# Side-chain variants of a minibinder for hamster pancreatic beta cell growth factor

Target, pancreatic beta cell growth factor from Mesocricetus auratus: EESQKKLPSSRITCPQGSVAYGSYCYSLILIPQTWSNAELSCQMHFSGHLAFLLSTGEITFVSSLVKNSLTAYQYIWIGLHDPSHGTLPNGSGWKWSSSNVLTFYNWERNPSIAADRGYCAVLSQKSGFQKWRDFNCENELPYICKFKV

Starting design, a 67-residue minibinder: MRKLTEEEKDEIIAKMYKEMNKAFERGFNKAVKEQGLSDEERKKRFKVSLKYMKAYLKSFEALIRSQ

Co-folded model of the target and the binder:
């Protein structure tokens, strides 16, 4: 007797080494790069971007992805950056490299105030990889690519 | 717009494997030192992290071969 379970048709299949959430695939890359080189890598390798995070559910998913990797890194790049380097008021220069509208905010600290502020963003181990922290873009860190197949 | 020969693909893949492995190990060792992880914790984390790096390298090789 033959039996076969049918998976929901809305679930996508991602390439080996990446994981599905919603309509996107996510890959954690543990080869450290500057923010700009990490973004380029996501574009060139996956035709995607550094992760753009639009909801608390997505953040919970991405946090679990990072935690399950058992990485020793304390910081992981995401796609948020301020190309104006703080010249626009009230943090209005911050944007996703994917060009998605920035309307959901989950900052660990106000990125516009600290004397040691950076103009790229990471997920921090201190926040359980859930909150965003401004960071120096020239550091070489692991990163998360978000892409469609 | 020139197609890569199989020899050129082999050279690109080998160079990137070498460079990516170096970067992975250097970054991993730095992160372990900064956190002060024990040797046993280092070994555990290296095993899992290496799995992620190998999956990425395999995906990169497939991309180059498709050119």
């Amino acid at each position: 007797e033959e039996s076969q379970k049918k998976l929901p048709s809305s679930r996508i299949t991602c390439p080996q080494g990446s994981v599905a959430y919603g309509s996107y695939c996510y890959s954690l890359i543990l080869i450290p790069q500057t923010w700009s080189n990490a973004e380029l890598s996501c574009q060139m390798h996956f035709s995607g971007h550094l992760a753009f995070l639009l909801s608390t559910g997505e953040i919970t998913f991405v946090s679990s992805l990072v935690k399950n990797s058992l990485t020793a890194y304390q910081y992981i790049w995401i796609g948020l950056h301020d190309p104006s380097h703080g010249t626009l008021p009230n943090g209005s220069g911050w944007k996703w490299s994917s060009s998605n509208v920035l309307t959901f905010y989950n900052w660990e600290r106000n990125p516009s105030i600290a004397a040691d502020r950076g103009y790229c963003a990471v997920l921090s181990q201190k926040s359980g990889f859930q909150k965003w922290r401004d960071f120096n873009c020239e550091n070489e860190l692991p990163y998360i690519c978000k892409f469609k197949v | 717009m020139r197609k890569l020969t199989e020899e050129e693909k082999d050279e690109i893949i080998a160079k990137m494997y070498k460079e990516m492995n170096k970067a992975f190990e250097r970054g991993f060792n730095k992160a372990v030192k900064e956190q002060g992880l024990s040797d046993e914790e280092r070994k555990k984390r290296f095993k899992v992290s290496l799995k992620y790096m190998k999956a990425y390298l395999k995906s990169f090789e497939a991309l180059i071969r498709s050119q």

The site comprised three main stretches of the target: the largely hydrophobic L28 to P32, a helix bearing S41, H45 and F46, and a helix end and loop from S69 to Q74. The binder's first helix lay against target L30, I31 and A72 to Q74, while its second ran from target L70 past I31 to H45. All structures and effects on binding described here were computed rather than measured, and may be mistaken.

## Round 1: Q35E

Binder Q35, in the first helix, hydrogen-bonded to the backbone of target A72 and lay against Q74. With glutamate there, predicted affinity decreased sharply, and no reliable pose emerged. Glutamate has glutamine's shape but cannot donate a hydrogen bond, and its charge may have been costly beside the loop backbone.

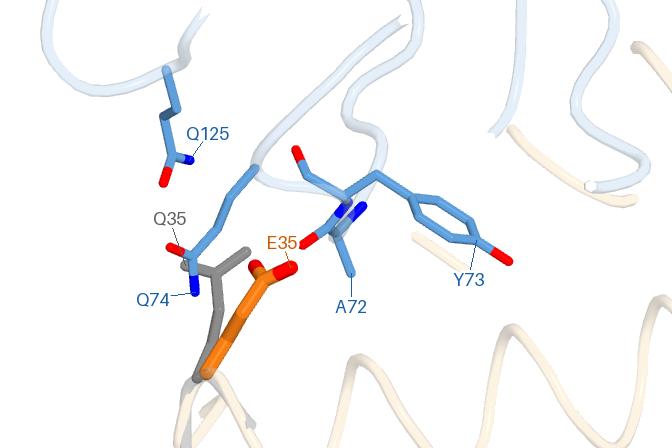
Q35E overlaid on the earlier pose, with the old side chain gray, the new one orange, and target A72, Y73, Q74 and Q125 blue. These views use one predicted model apiece and draw its polar contacts as dashes; the text counts only contacts that most of the models share.

## Round 2: V48T

In the second helix, binder V48 rested on target S69 and L70. The threonine variant was a poorer predicted binder, with an uncertain placement. Exchanging a methyl group for a hydroxyl preserves size, so the loss probably reflected a preference for nonpolar surface against target L70.

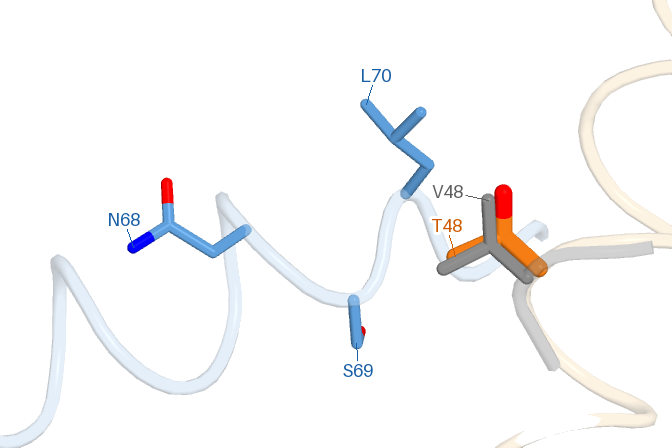
V48T beside target N68, S69 and L70.

## Round 3: G27S

Binder G27, in the first helix, made a backbone hydrogen bond to target Y73. Serine caused the modelled interface to deteriorate severely, leaving no dependable pose. Even a small side chain may have obstructed the tyrosine's approach to the helix backbone.

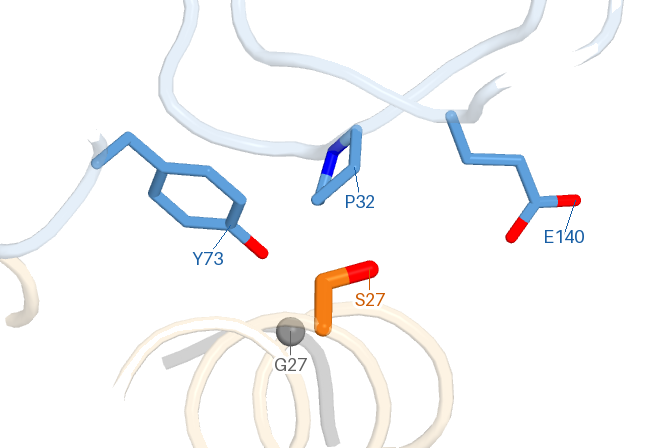
G27S with target P32, Y73 and E140.

## Round 4: G27L

Leucine offered a larger, hydrophobic replacement for the same glycine facing target Y73. It gave a far poorer predicted binder that could not be placed reliably. Leucine generally suits helices better than glycine, but lack of room probably outweighed that benefit.

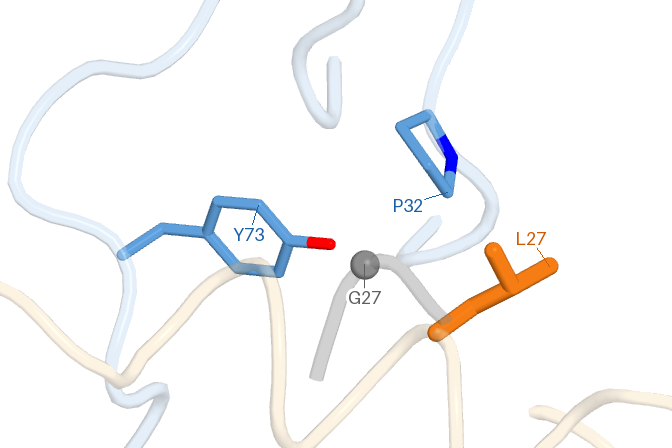
G27L overlaid on the earlier pose, near target P32 and Y73.

## Round 5: G27Q

Glutamine put a flexible, polar side chain where binder G27 met target Y73. Predicted affinity decreased steeply, and the binding arrangement was unresolved. Since small, hydrophobic and long polar replacements fared alike, the likeliest obstacle was having a side chain there at all.

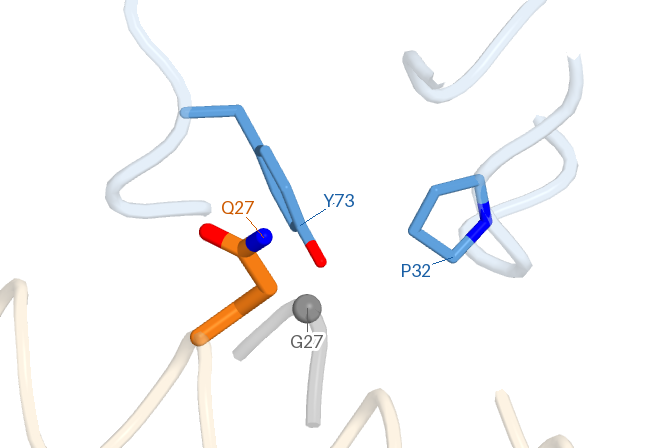
G27Q alongside target P32 and Y73.

## Round 6: R45F

Binder R45, in the second helix, touched target L70 and A72 and hydrogen-bonded to the T71 backbone. The modelled interface deteriorated greatly with phenylalanine, and no trustworthy pose remained. A rigid ring cannot supply that hydrogen bond and may also have fitted the loop badly.

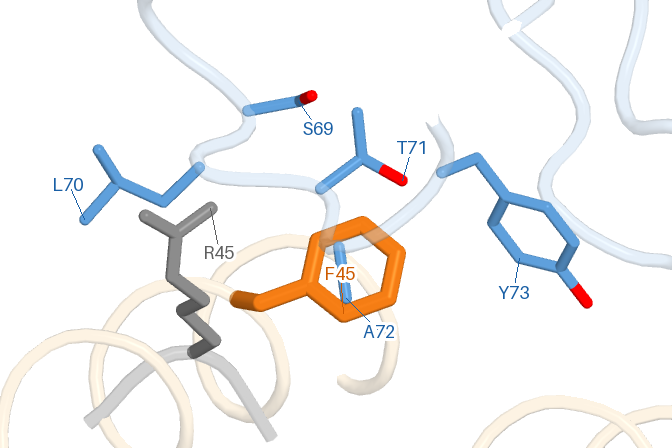
R45F overlaid on the earlier pose, with target S69 through Y73.

## Round 7: R45L

A smaller, aliphatic leucine replaced the same arginine against target L70, T71 and A72. This variant was a much poorer predicted binder, without a settled position on the target. Aromatic bulk alone therefore seemed unlikely to explain the previous result, as both substitutions removed arginine's reach, charge and hydrogen bonding.

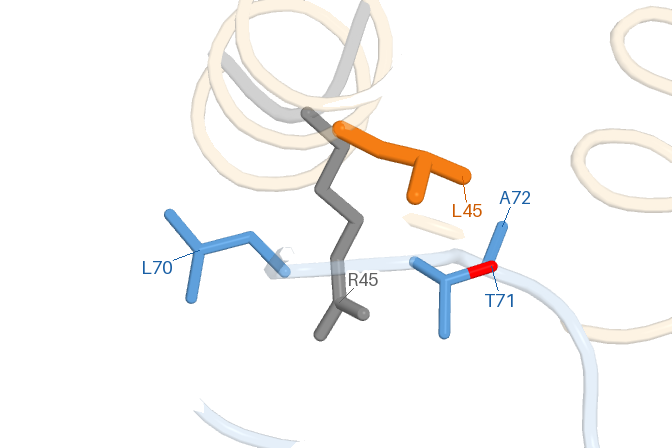
R45L overlaid on the earlier pose, beside target L70, T71 and A72.

## Round 8: F28W

Binder F28, in the first helix, formed a backbone hydrogen bond to target Y73. Enlarging it to tryptophan decreased predicted affinity substantially and left the pose in doubt. Tryptophan has the same backbone groups, so its larger ring may have disturbed how the helix sat against the loop.

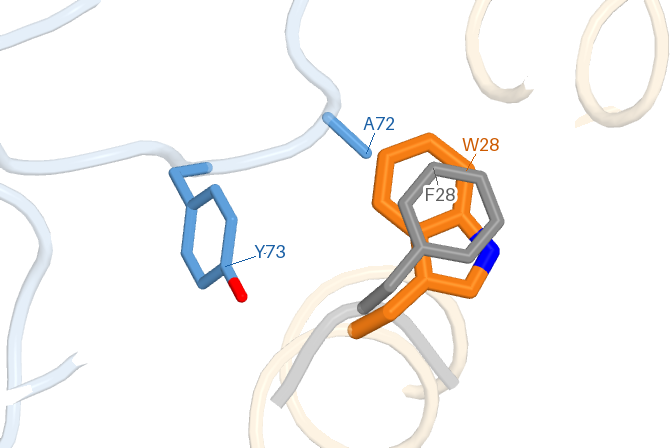
F28W next to target A72 and Y73.

## Round 9: L63F

Near the end of the second helix, binder L63 leaned on target H45. With phenylalanine, the modelled interface improved greatly, and this variant replaced the starting design as the running best.

F63 still contacted target H45, plausibly offering the histidine ring a broader, flatter partner. Distant contacts shifted too. Binder S49 gained hydrogen bonds to the backbone of target S69 and L70, and binder F28 exchanged its bond to target Y73 for packing against A72. Binder K44 lost contact with target L70, as did binder R45 with target A72. Some of the benefit may thus have come from a reseating of the binder.

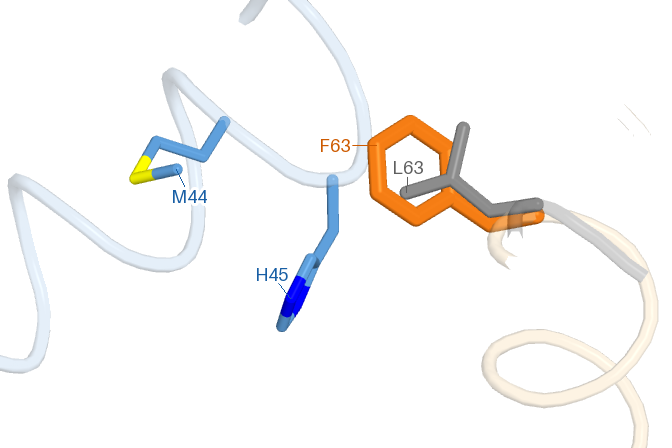
L63F with target M44 and H45.

## Round 10: R45M

In the L63F design, binder R45 still touched target L70 and bonded to the T71 backbone. Methionine made a far poorer predicted binder, with no credible pose. Even a long, flexible side chain was insufficient, which suggested that arginine's charged, hydrogen-bonding tip mattered.

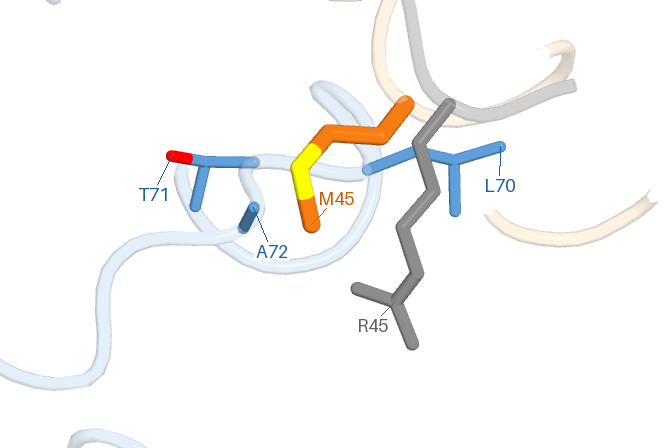
R45M overlaid on the earlier pose, near target L70, T71 and A72.

## Round 11: M16Q

Binder M16, in the first helix, had no consistent contact with the target. Predicted affinity decreased markedly when it became glutamine. The new residue also made no lasting contact, so the interface did not explain the result. Methionine may have supported the binder's own hydrophobic packing.

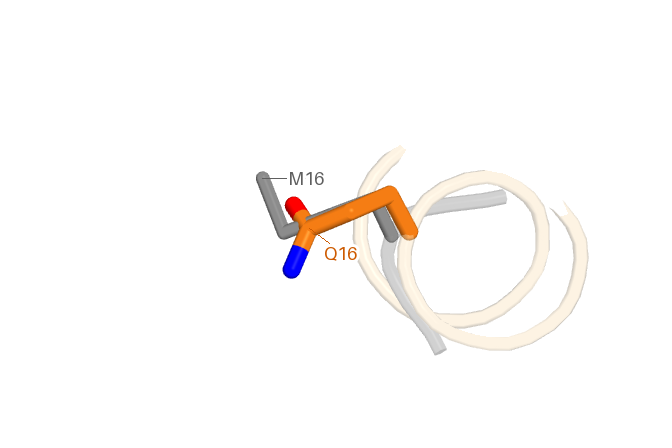
M16Q, with no target residue near enough to be drawn.

## Round 12: A23G

Binder A23, in the first helix, only grazed target I31 and P32. On removal of its methyl group, the modelled interface deteriorated badly and the placement became unreliable. With so little direct contact to lose, glycine's tendency to destabilize helices was a plausible cause.

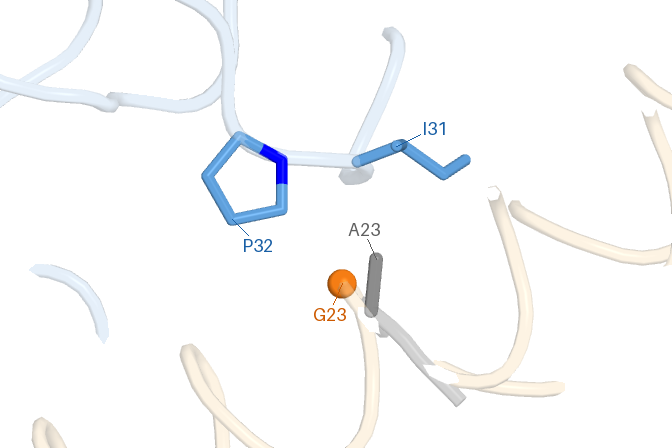
A23G near target I31 and P32.

## Round 13: F24S

The ring of binder F24, in the first helix, sat against target L30. Serine produced a much poorer predicted binder, for which no clear pose was found. A small hydroxyl side chain probably could not replace the ring's hydrophobic cover of that leucine.

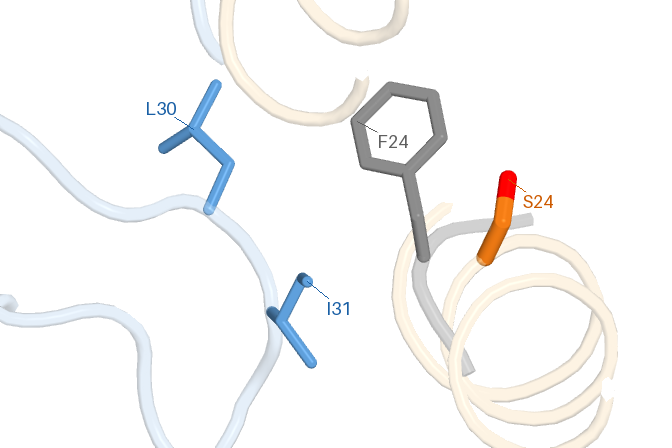
F24S beside target L30 and I31.

## Round 14: S59Q

Binder S59, in the second helix, made only glancing contact with target Q16 and F46. Glutamine left predicted affinity essentially unchanged and was not carried forward. Q59 hydrogen-bonded to target S18 and the Q16 backbone and lay against F46, while binder K44 regained target L70. The cost of ordering and desolvating a longer polar side chain may have cancelled these gains.

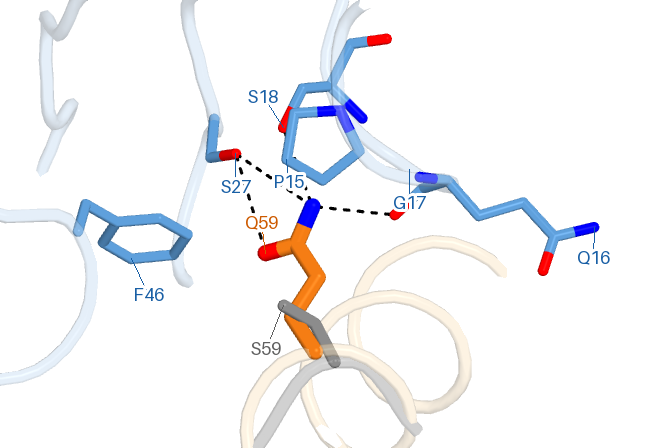
S59Q among target P15, Q16, G17, S18, S27 and F46.

## Round 15: Y56F

In the running best, binder Y56 on the second helix nestled against target I29, I31 and F46 and hydrogen-bonded to H45. Predicted affinity decreased sharply with phenylalanine, and the pose became uncertain. Only the hydroxyl had been removed, which pointed to its hydrogen bond as an anchor within this hydrophobic patch.

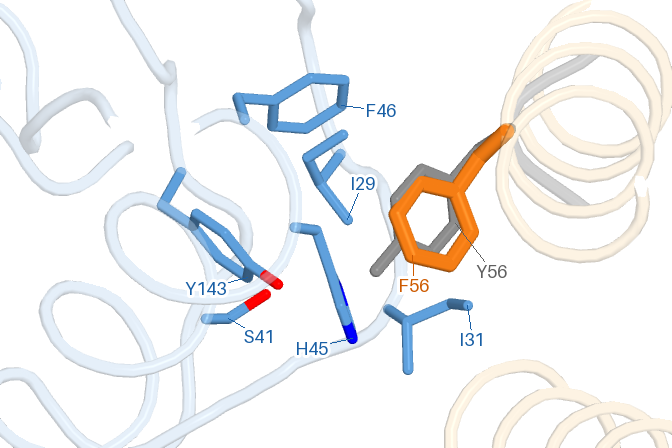
Y56F overlaid on the earlier pose, with target I29, I31, S41, H45, F46 and Y143.

## Round 16: A31W

Binder A31, in the first helix, fitted against target A72 and Y73. The tryptophan variant was a far poorer predicted binder and lacked a dependable pose. One turn from binder G27, this position probably lay too close to the loop to accommodate an indole ring.

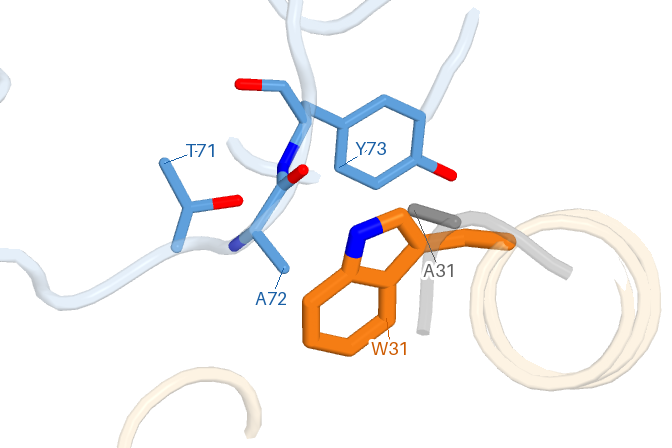
A31W with target T71, A72 and Y73.

## Round 17: Q35L

Leucine replaced binder Q35, which still bonded to the backbone of target A72 and touched Q74. The modelled interface deteriorated substantially. L35 contacted both residues but could not make the hydrogen bond. Binder Y56 gained a bond to target S41, whereas binder F28 lost target A72, binder R45 lost target L70, and binder S49 lost its backbone-to-backbone bond with target S69. Together with Q35E, this suggested that position 35 needed a hydrogen-bond donor.

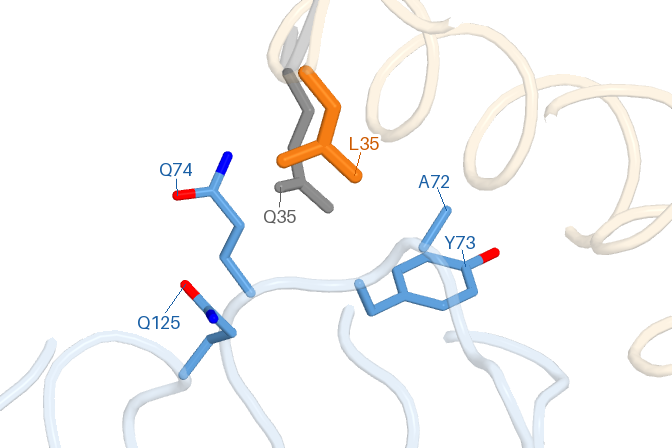
Q35L alongside target A72, Y73, Q74 and Q125.

## Round 18: Y17F

Binder Y17, in the first helix, made no persistent contact with the target. Phenylalanine increased predicted affinity, making Y17F/L63F the running best. F17 likewise stayed out of the interface, so contacts offered no explanation. Losing the hydroxyl may have improved packing within the binder.

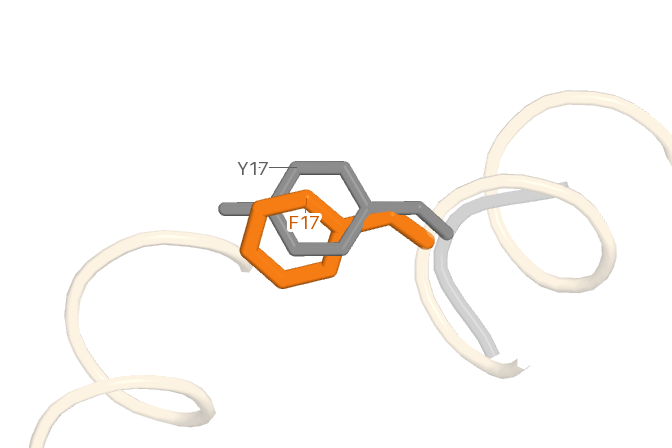
Y17F, with no target residue close enough to appear.

## Round 19: M53H

Binder M53, in the second helix, lay against target I31. Histidine gave a better predicted binder and was kept. H53 preserved that contact, while binder K58 gained one with target Q16 and binder Y52 lost its contact with target L30. The less flexible ring may have seated the helix more favorably, although these small shifts did not establish a cause.

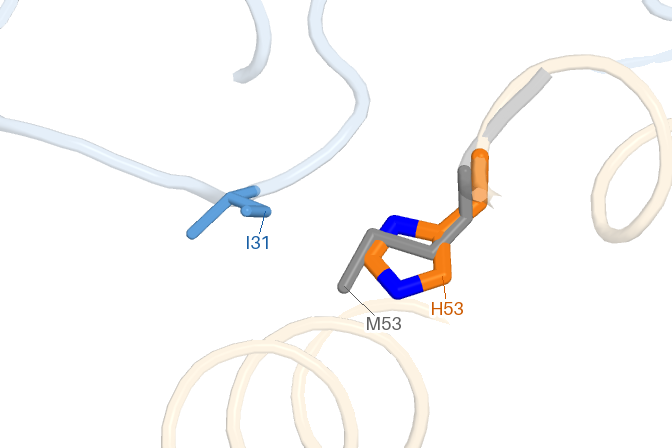
M53H next to target I31.

## The resulting design

The overall best was Y17F/M53H/L63F, a far better predicted binder than the start, with a confidently modelled interface.

Its sequence: MRKLTEEEKDEIIAKMFKEMNKAFERGFNKAVKEQGLSDEERKKRFKVSLKYHKAYLKSFEAFIRSQ

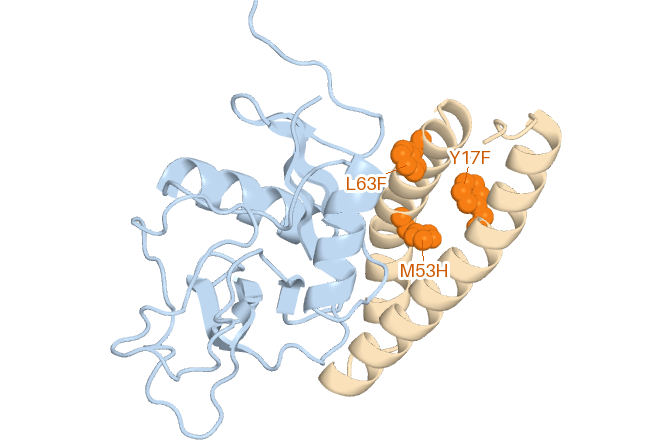
The final complex, with the target pale blue, the binder pale orange, and the side chains that differ from the start as orange spheres.

## What this target wants from a binder

Along the target's S69 to Q74 stretch, the predictions favored close approach and hydrogen bonds to the backbone. On the binder, that meant glycine at 27, a small alanine at 31, phenylalanine over tryptophan at 28, nonpolar valine at 48, and the donors Q35 and R45. Binder S49 added further bonds, though it was never varied.

Across target I29 to I31, H45 and F46, the predictions favored rings on the binder: F24 against target L30, H53 against I31, Y56 with its hydroxyl bonded to H45, and F63, the source of the largest gain, against that same histidine. At or beyond the edge of the interface, they preferred binder M16, F17 and A23, possibly for the stability of the fold.

The changes to avoid, on these predictions, were added bulk facing target A72 and Y73, loss of hydrogen-bond donors at binder positions 35, 45 and 56, polar replacements at 16, 24 and 48, and glycine at 23. Extra contacts alone, as glutamine made at 59, did not ensure higher predicted affinity.